Substitutions in a nanobody directed at GreA

The binder covers a surface of beta strands and adjoining loops on GreA, a transcription elongation factor, here from a Spirochaetota bacterium. The surface mixes charged, polar and hydrophobic side chains. All structures and outcomes are computed, so every statement about binding is a prediction with no affinity measurement behind it.

Target sequence: MSGVMILADGLKRLKALVNLLRANRKTDKAAALASRVSFLEAQERSGSKLPRVWPNSYVTVKNLDSGETYGYKLVFPNEADGGKGNISLLTPLGMALIGRERGESFVYNSPGGLVRMVLLDLSNED

Starting nanobody, numbered sequentially along the chain: EVQLVESGGGLVQPGGSLRLSCAASGSISNVLFMAWYRQAPGKGRELVAGIVSNGRTLYADSVKGRFTISRDNAKNTLYLQMNSLRPEDTAVYYCAFDIVRPPFRGSDKYWGQGTLVTVSS

In the starting model, the binder's CDR1 residues Leu32 and Phe33 lie against target Leu120, with Leu32 also reaching Thr60 and Asp121, and Phe33 reaching Lys62. In CDR2, Val52, Asn54 and Arg56 cover target Glu101 to Gly103, while Leu58 rests on target Val118. CDR3 approaches target Lys62, Gly67 and Thr69. Each variant is built on the running best and compared with it.

Changing arginine 105 to leucine in CDR3 is predicted to be strongly deleterious. Arg105 only grazes target Gly71, yet with leucine the binder has no reliable placement. So slight a contact does not explain the loss.

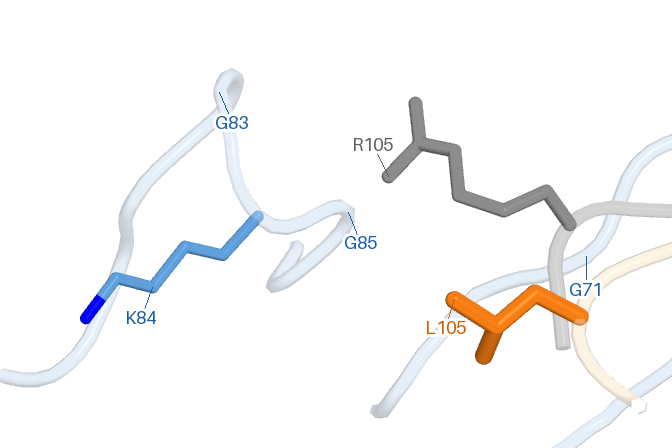
Arginine 105 to leucine, overlaid on the earlier pose near target Gly71 and Lys84, with the old side chain gray, the new one orange and target residues blue. Only one of the repeated predictions is pictured each time, with dashes for its possible hydrogen bonds; the text goes by what most predictions agree on, which may be fewer bonds.

Arginine 105 to histidine is also strongly disfavored by the calculation. A shorter, mostly neutral ring replaces the arginine beside target Gly71, and the docking again becomes uncertain.

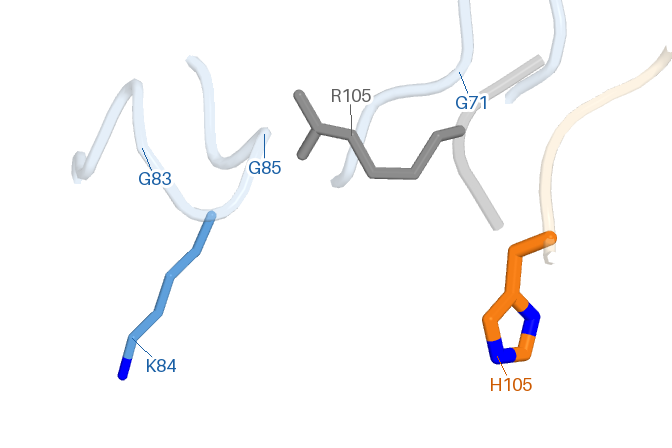
Arginine 105 to histidine, overlaid on the earlier pose near target Gly71 and Lys84.

Substituting phenylalanine 33 to glycine in CDR1 is predicted to be very harmful. The ring lies against target Lys62 and Leu120, and without it no dependable pose emerges. Glycine probably leaves their nonpolar carbons uncovered, and may loosen the loop too.

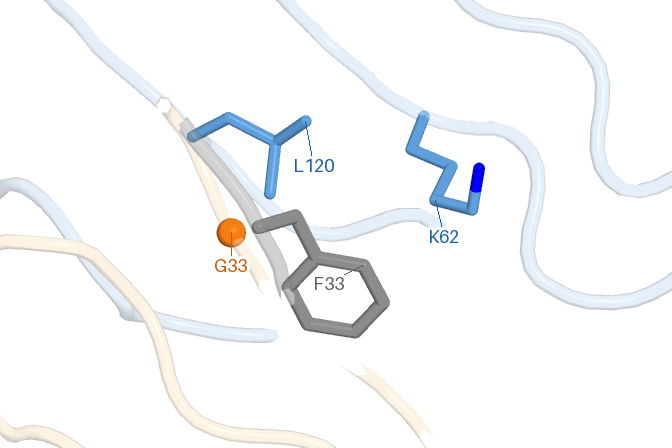
Phenylalanine 33 to glycine, overlaid on the earlier pose beside target Lys62 and Leu120.

Serine 53 to glutamine, paired with aspartate 98 to glycine, is predicted to be highly deleterious. Ser53 in CDR2 brushes target Arg102 and Leu120, while Asp98 in CDR3 forms a salt bridge with target Lys62 and a hydrogen bond to Thr69. The variant has no convincing pose. Losing the acid is a plausible cause, but the effects cannot be separated.

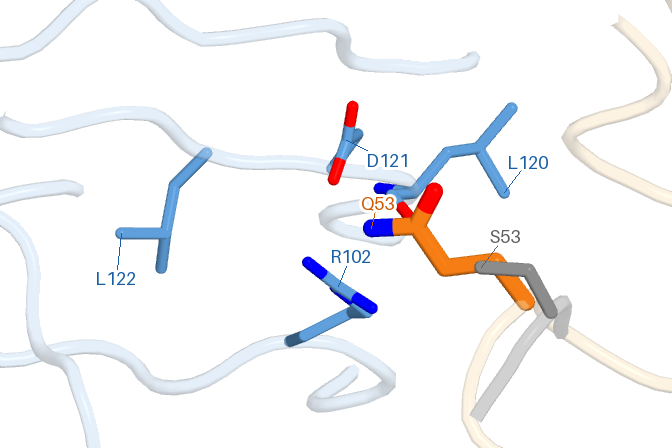
Serine 53 to glutamine, overlaid on the earlier pose near target Arg102 and Leu120.

The calculation strongly disfavors arginine 105 to tryptophan. The bulky ring, like leucine and histidine, leaves the binder without a settled position, and the light contact of Arg105 with target Gly71 again offers no explanation.

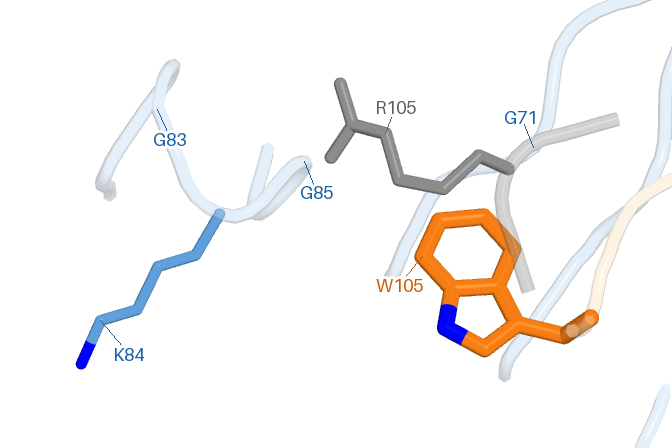
Arginine 105 to tryptophan, overlaid on the earlier pose near target Gly71 and Lys84.

Aspartate 98 to tyrosine together with phenylalanine 104 to leucine is predicted to be very harmful. Tyrosine cannot supply the charge that pairs with target Lys62, and Phe104, in CDR3, has no consistent target contact at this stage. The complex cannot be modelled with confidence.

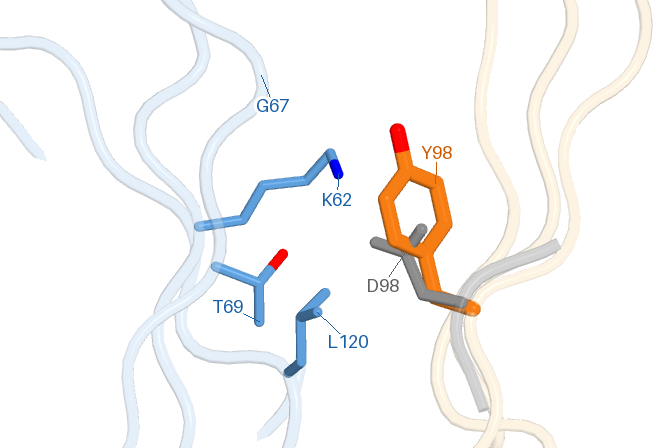
Aspartate 98 to tyrosine, overlaid on the earlier pose near target Lys62 and Thr69.

Combining aspartate 98 to tyrosine with phenylalanine 104 to tyrosine is likewise strongly disfavored. Keeping a ring at 104 does not restore a reliable pose. Every variant lacking Asp98 fares badly, which points to its salt bridge with target Lys62, although none tests it alone.

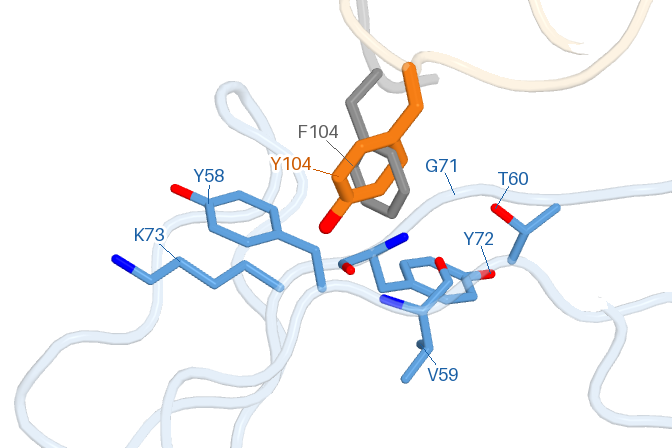
Phenylalanine 104 to tyrosine, overlaid on the earlier pose near target Tyr58, Tyr72 and Lys73.

Changing lysine 109 to glutamine in CDR3 is predicted to be beneficial. Lys109 donates a hydrogen bond to the backbone of target Gly67, but it also holds a positive charge near target Lys62. Neutral glutamine only skims both residues, so relief of repulsion appears to outweigh the lost bond. This variant becomes the running best.

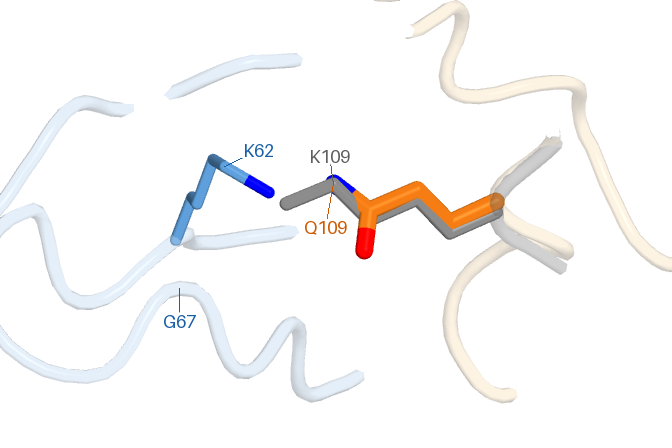
Lysine 109 to glutamine beside target Lys62 and Gly67.

Asparagine 54 to valine with phenylalanine 104 to leucine is disfavored by the calculation. Valine still sits against target Arg102 but cannot make the hydrogen bond that Asn54 forms with its backbone. Leu104 adds only a faint contact with target Gly71. The missing bond may be the cost, though either substitution could contribute.

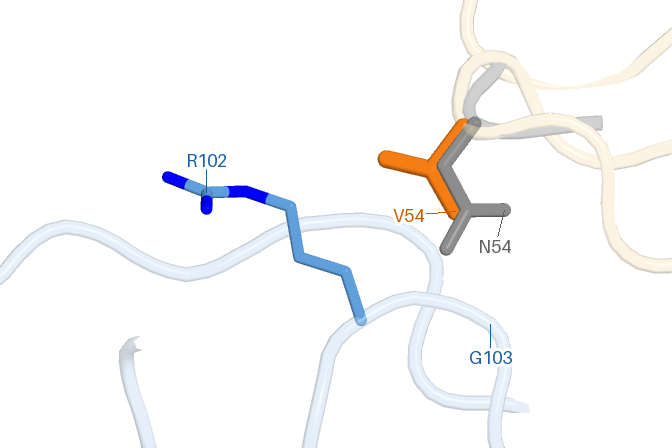
Asparagine 54 to valine beside target Arg102 and Gly103.

Valine 100 to arginine and serine 107 to threonine, both in CDR3, are together predicted to be helpful. Val100 has no lasting target contact, whereas arginine is long enough to form a salt bridge with target Asp121. Ser107 scarcely meets target Thr69, but threonine nestles against it and makes hydrogen bonds, one involving backbone. Its branched side chain generally suits pairing with a strand. The credit cannot be divided, and both substitutions enter the running best.

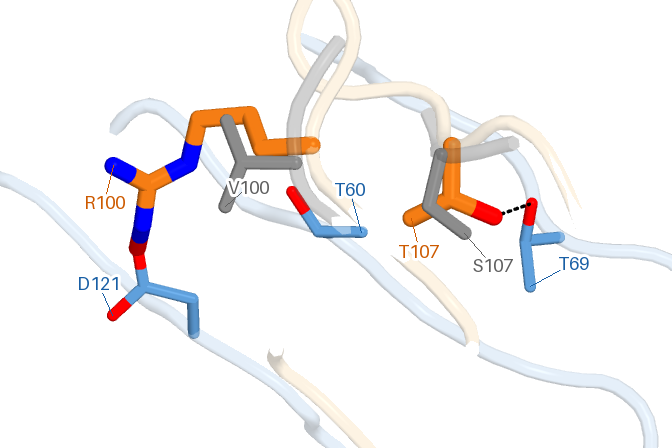
Valine 100 to arginine and serine 107 to threonine, with target Thr60, Thr69 and Asp121.

Arginine 100 to isoleucine plus arginine 105 to tryptophan is predicted to be severely deleterious. Isoleucine gives up the salt bridge to target Asp121. In the running best, Arg105 now lies against target Tyr58 and Gly71 and has a backbone hydrogen bond with Thr60, but tryptophan merely brushes Asp121. Binder Thr107 also loses a hydrogen bond to target Thr69, suggesting a wider disturbance of CDR3.

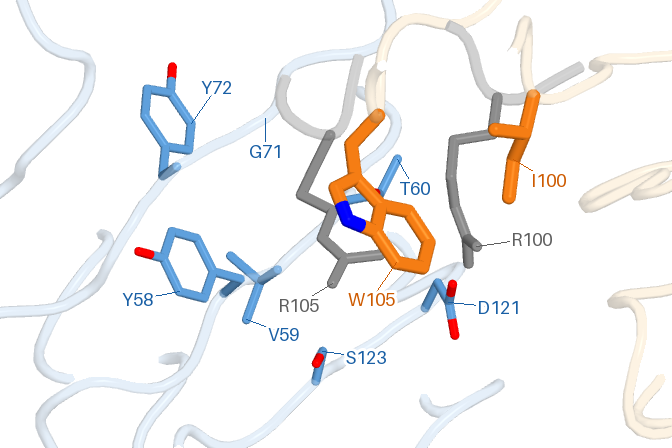
Arginine 100 to isoleucine and arginine 105 to tryptophan, with target Tyr58, Thr60, Gly71 and Asp121.

The calculation favors arginine 105 to glutamate. Glutamate gives up the contacts with target Tyr58 and Thr60 and only grazes Gly71, and binder Leu32 leaves Thr60 as well. The gains lie with its neighbors: binder Pro103 settles on target Tyr58, and Phe104 on Tyr58 and Tyr72. The loop seems to rearrange, perhaps because an acid suits the nearby target lysines, although no salt bridge appears. The other replacements at 105 were neutral side chains in different backgrounds, so the comparison is imperfect. Glu105 is carried forward.

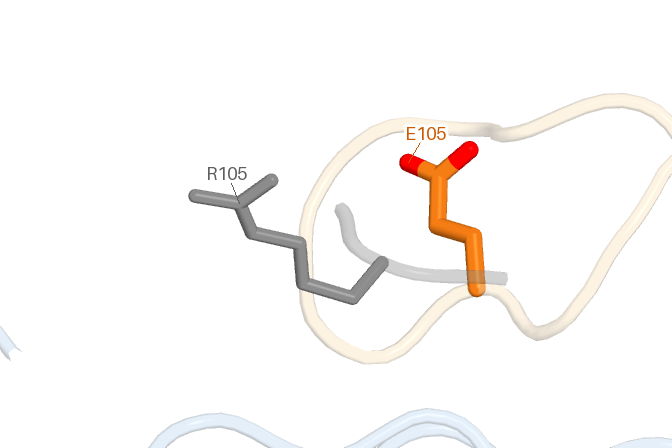
Arginine 105 to glutamate, with the old binder overlaid on the new pose and no target residue near enough to draw.

Substituting phenylalanine 104 to alanine is predicted to be very harmful. The ring now contacts target Tyr58, Tyr72, Lys73, Lys84 and Gly85, a patch that alanine cannot reach. Binder Pro103 leaves target Tyr58, Thr107 loses its backbone bond with Thr69, and framework Tyr37 loses a hydrogen bond to target Lys62. A new bond from binder Arg100 to target Thr60 does not compensate. Phe104 apparently anchors the rearranged loop.

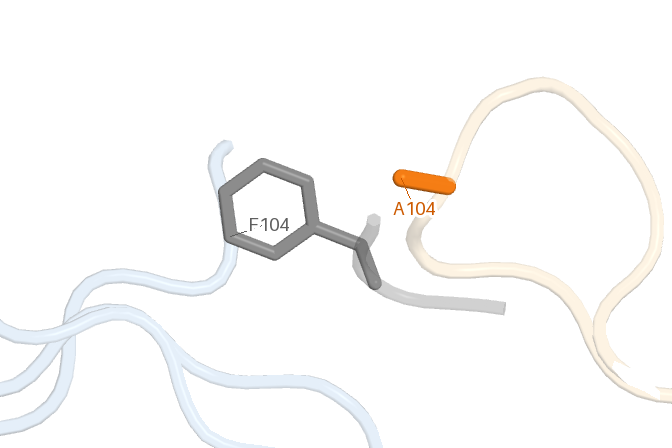
Phenylalanine 104 to alanine, with the old binder overlaid on the new pose and no target residue near enough to draw.

Proline 102 to glycine in CDR3 is predicted to be neutral. Neither residue has a persistent target contact. Binder Leu32 regains target Thr60, and Glu105 forms a backbone-to-backbone hydrogen bond with target Gly71, but greater loop flexibility may offset these gains. The running best keeps its proline.

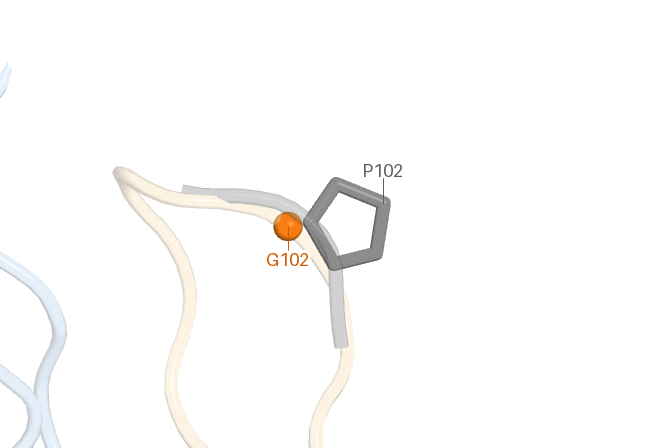
Proline 102 to glycine, with no target residue near enough to draw.

Glutamate 105 to glutamine with threonine 107 to serine is strongly disfavored by the calculation. Glutamine grazes target Gly71 just as glutamate does, while serine loses the hydrogen bonds and close fit with Thr69. Binder Pro103 slips off target Tyr58, and Phe104 off Tyr72 and Lys73. Removing a charge and a methyl group thus seems to unseat the loop, though their shares are unknown.

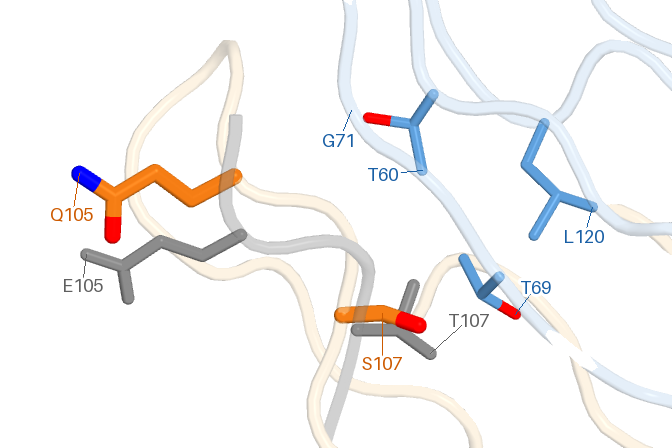
Glutamate 105 to glutamine and threonine 107 to serine, with target Thr60, Thr69 and Gly71.

Leucine 32 to proline with glycine 106 to valine is predicted to be highly deleterious. Leu32 rests on target Asp121, whereas proline only skims Leu120. Gly106 in CDR3 runs lightly past target Thr60 and Thr69 to Gly71, and valine keeps just the touch on Thr60. Binder Pro103 leaves target Tyr58, and Phe104 moves from Tyr72 and Lys73 to Asp121, Leu122 and Ser123. Both substitutions restrict the backbone, and either might displace the loop.

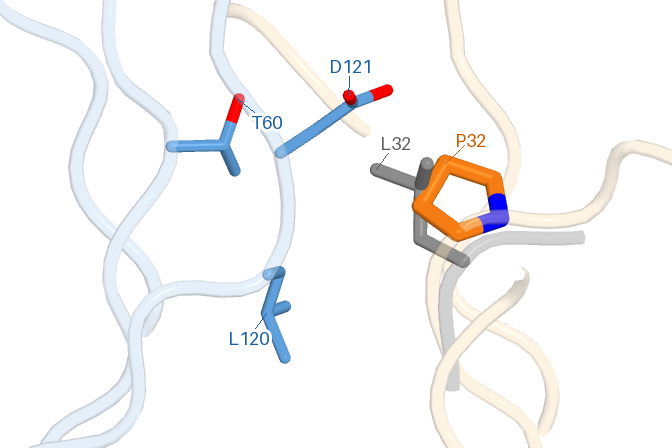
Leucine 32 to proline near target Thr60, Leu120 and Asp121.

The best design overall carries Arg100, Glu105, Thr107 and Gln109. The calculation favors it strongly over the start and models its interface with confidence.

Final sequence: EVQLVESGGGLVQPGGSLRLSCAASGSISNVLFMAWYRQAPGKGRELVAGIVSNGRTLYADSVKGRFTISRDNAKNTLYLQMNSLRPEDTAVYYCAFDIRRPPFEGTDQYWGQGTLVTVSS

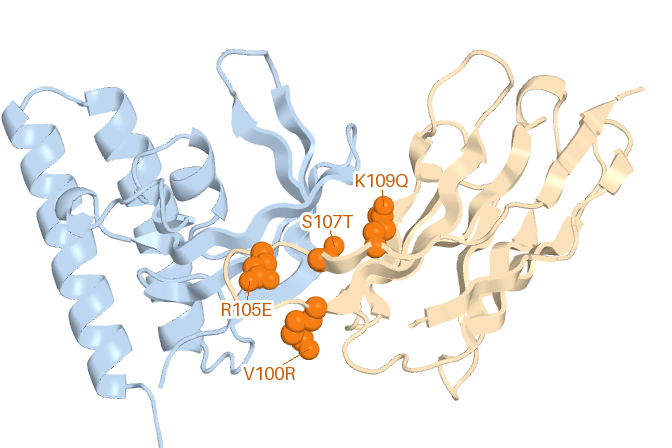
The final complex, with the target pale blue, the binder pale orange and side chains that differ from the start as orange spheres.

For this target, the predictions favor an aromatic ring at binder position 33 over target Lys62 and Leu120, and another at 104 against the patch around Tyr58 and Tyr72, supported by Pro103. They favor complementary charges, with binder Asp98 facing target Lys62, Arg100 facing Asp121 and Arg56 facing Glu101. Binder Thr107 and Asn54 provide hydrogen bonds to target Thr69 and the Arg102 backbone. The evidence for 54, 98, 100 and 107 comes from paired substitutions, and for 56 and 103 from modelled contacts alone. Glutamate is preferred at 105, apparently through its effect on the loop, and neutral glutamine at 109.

The predictions argue against a positive charge beside target Lys62, against stripping away either aromatic ring, and against leucine, histidine or tryptophan at 105. Proline at 32 combined with valine at 106 is also disfavored.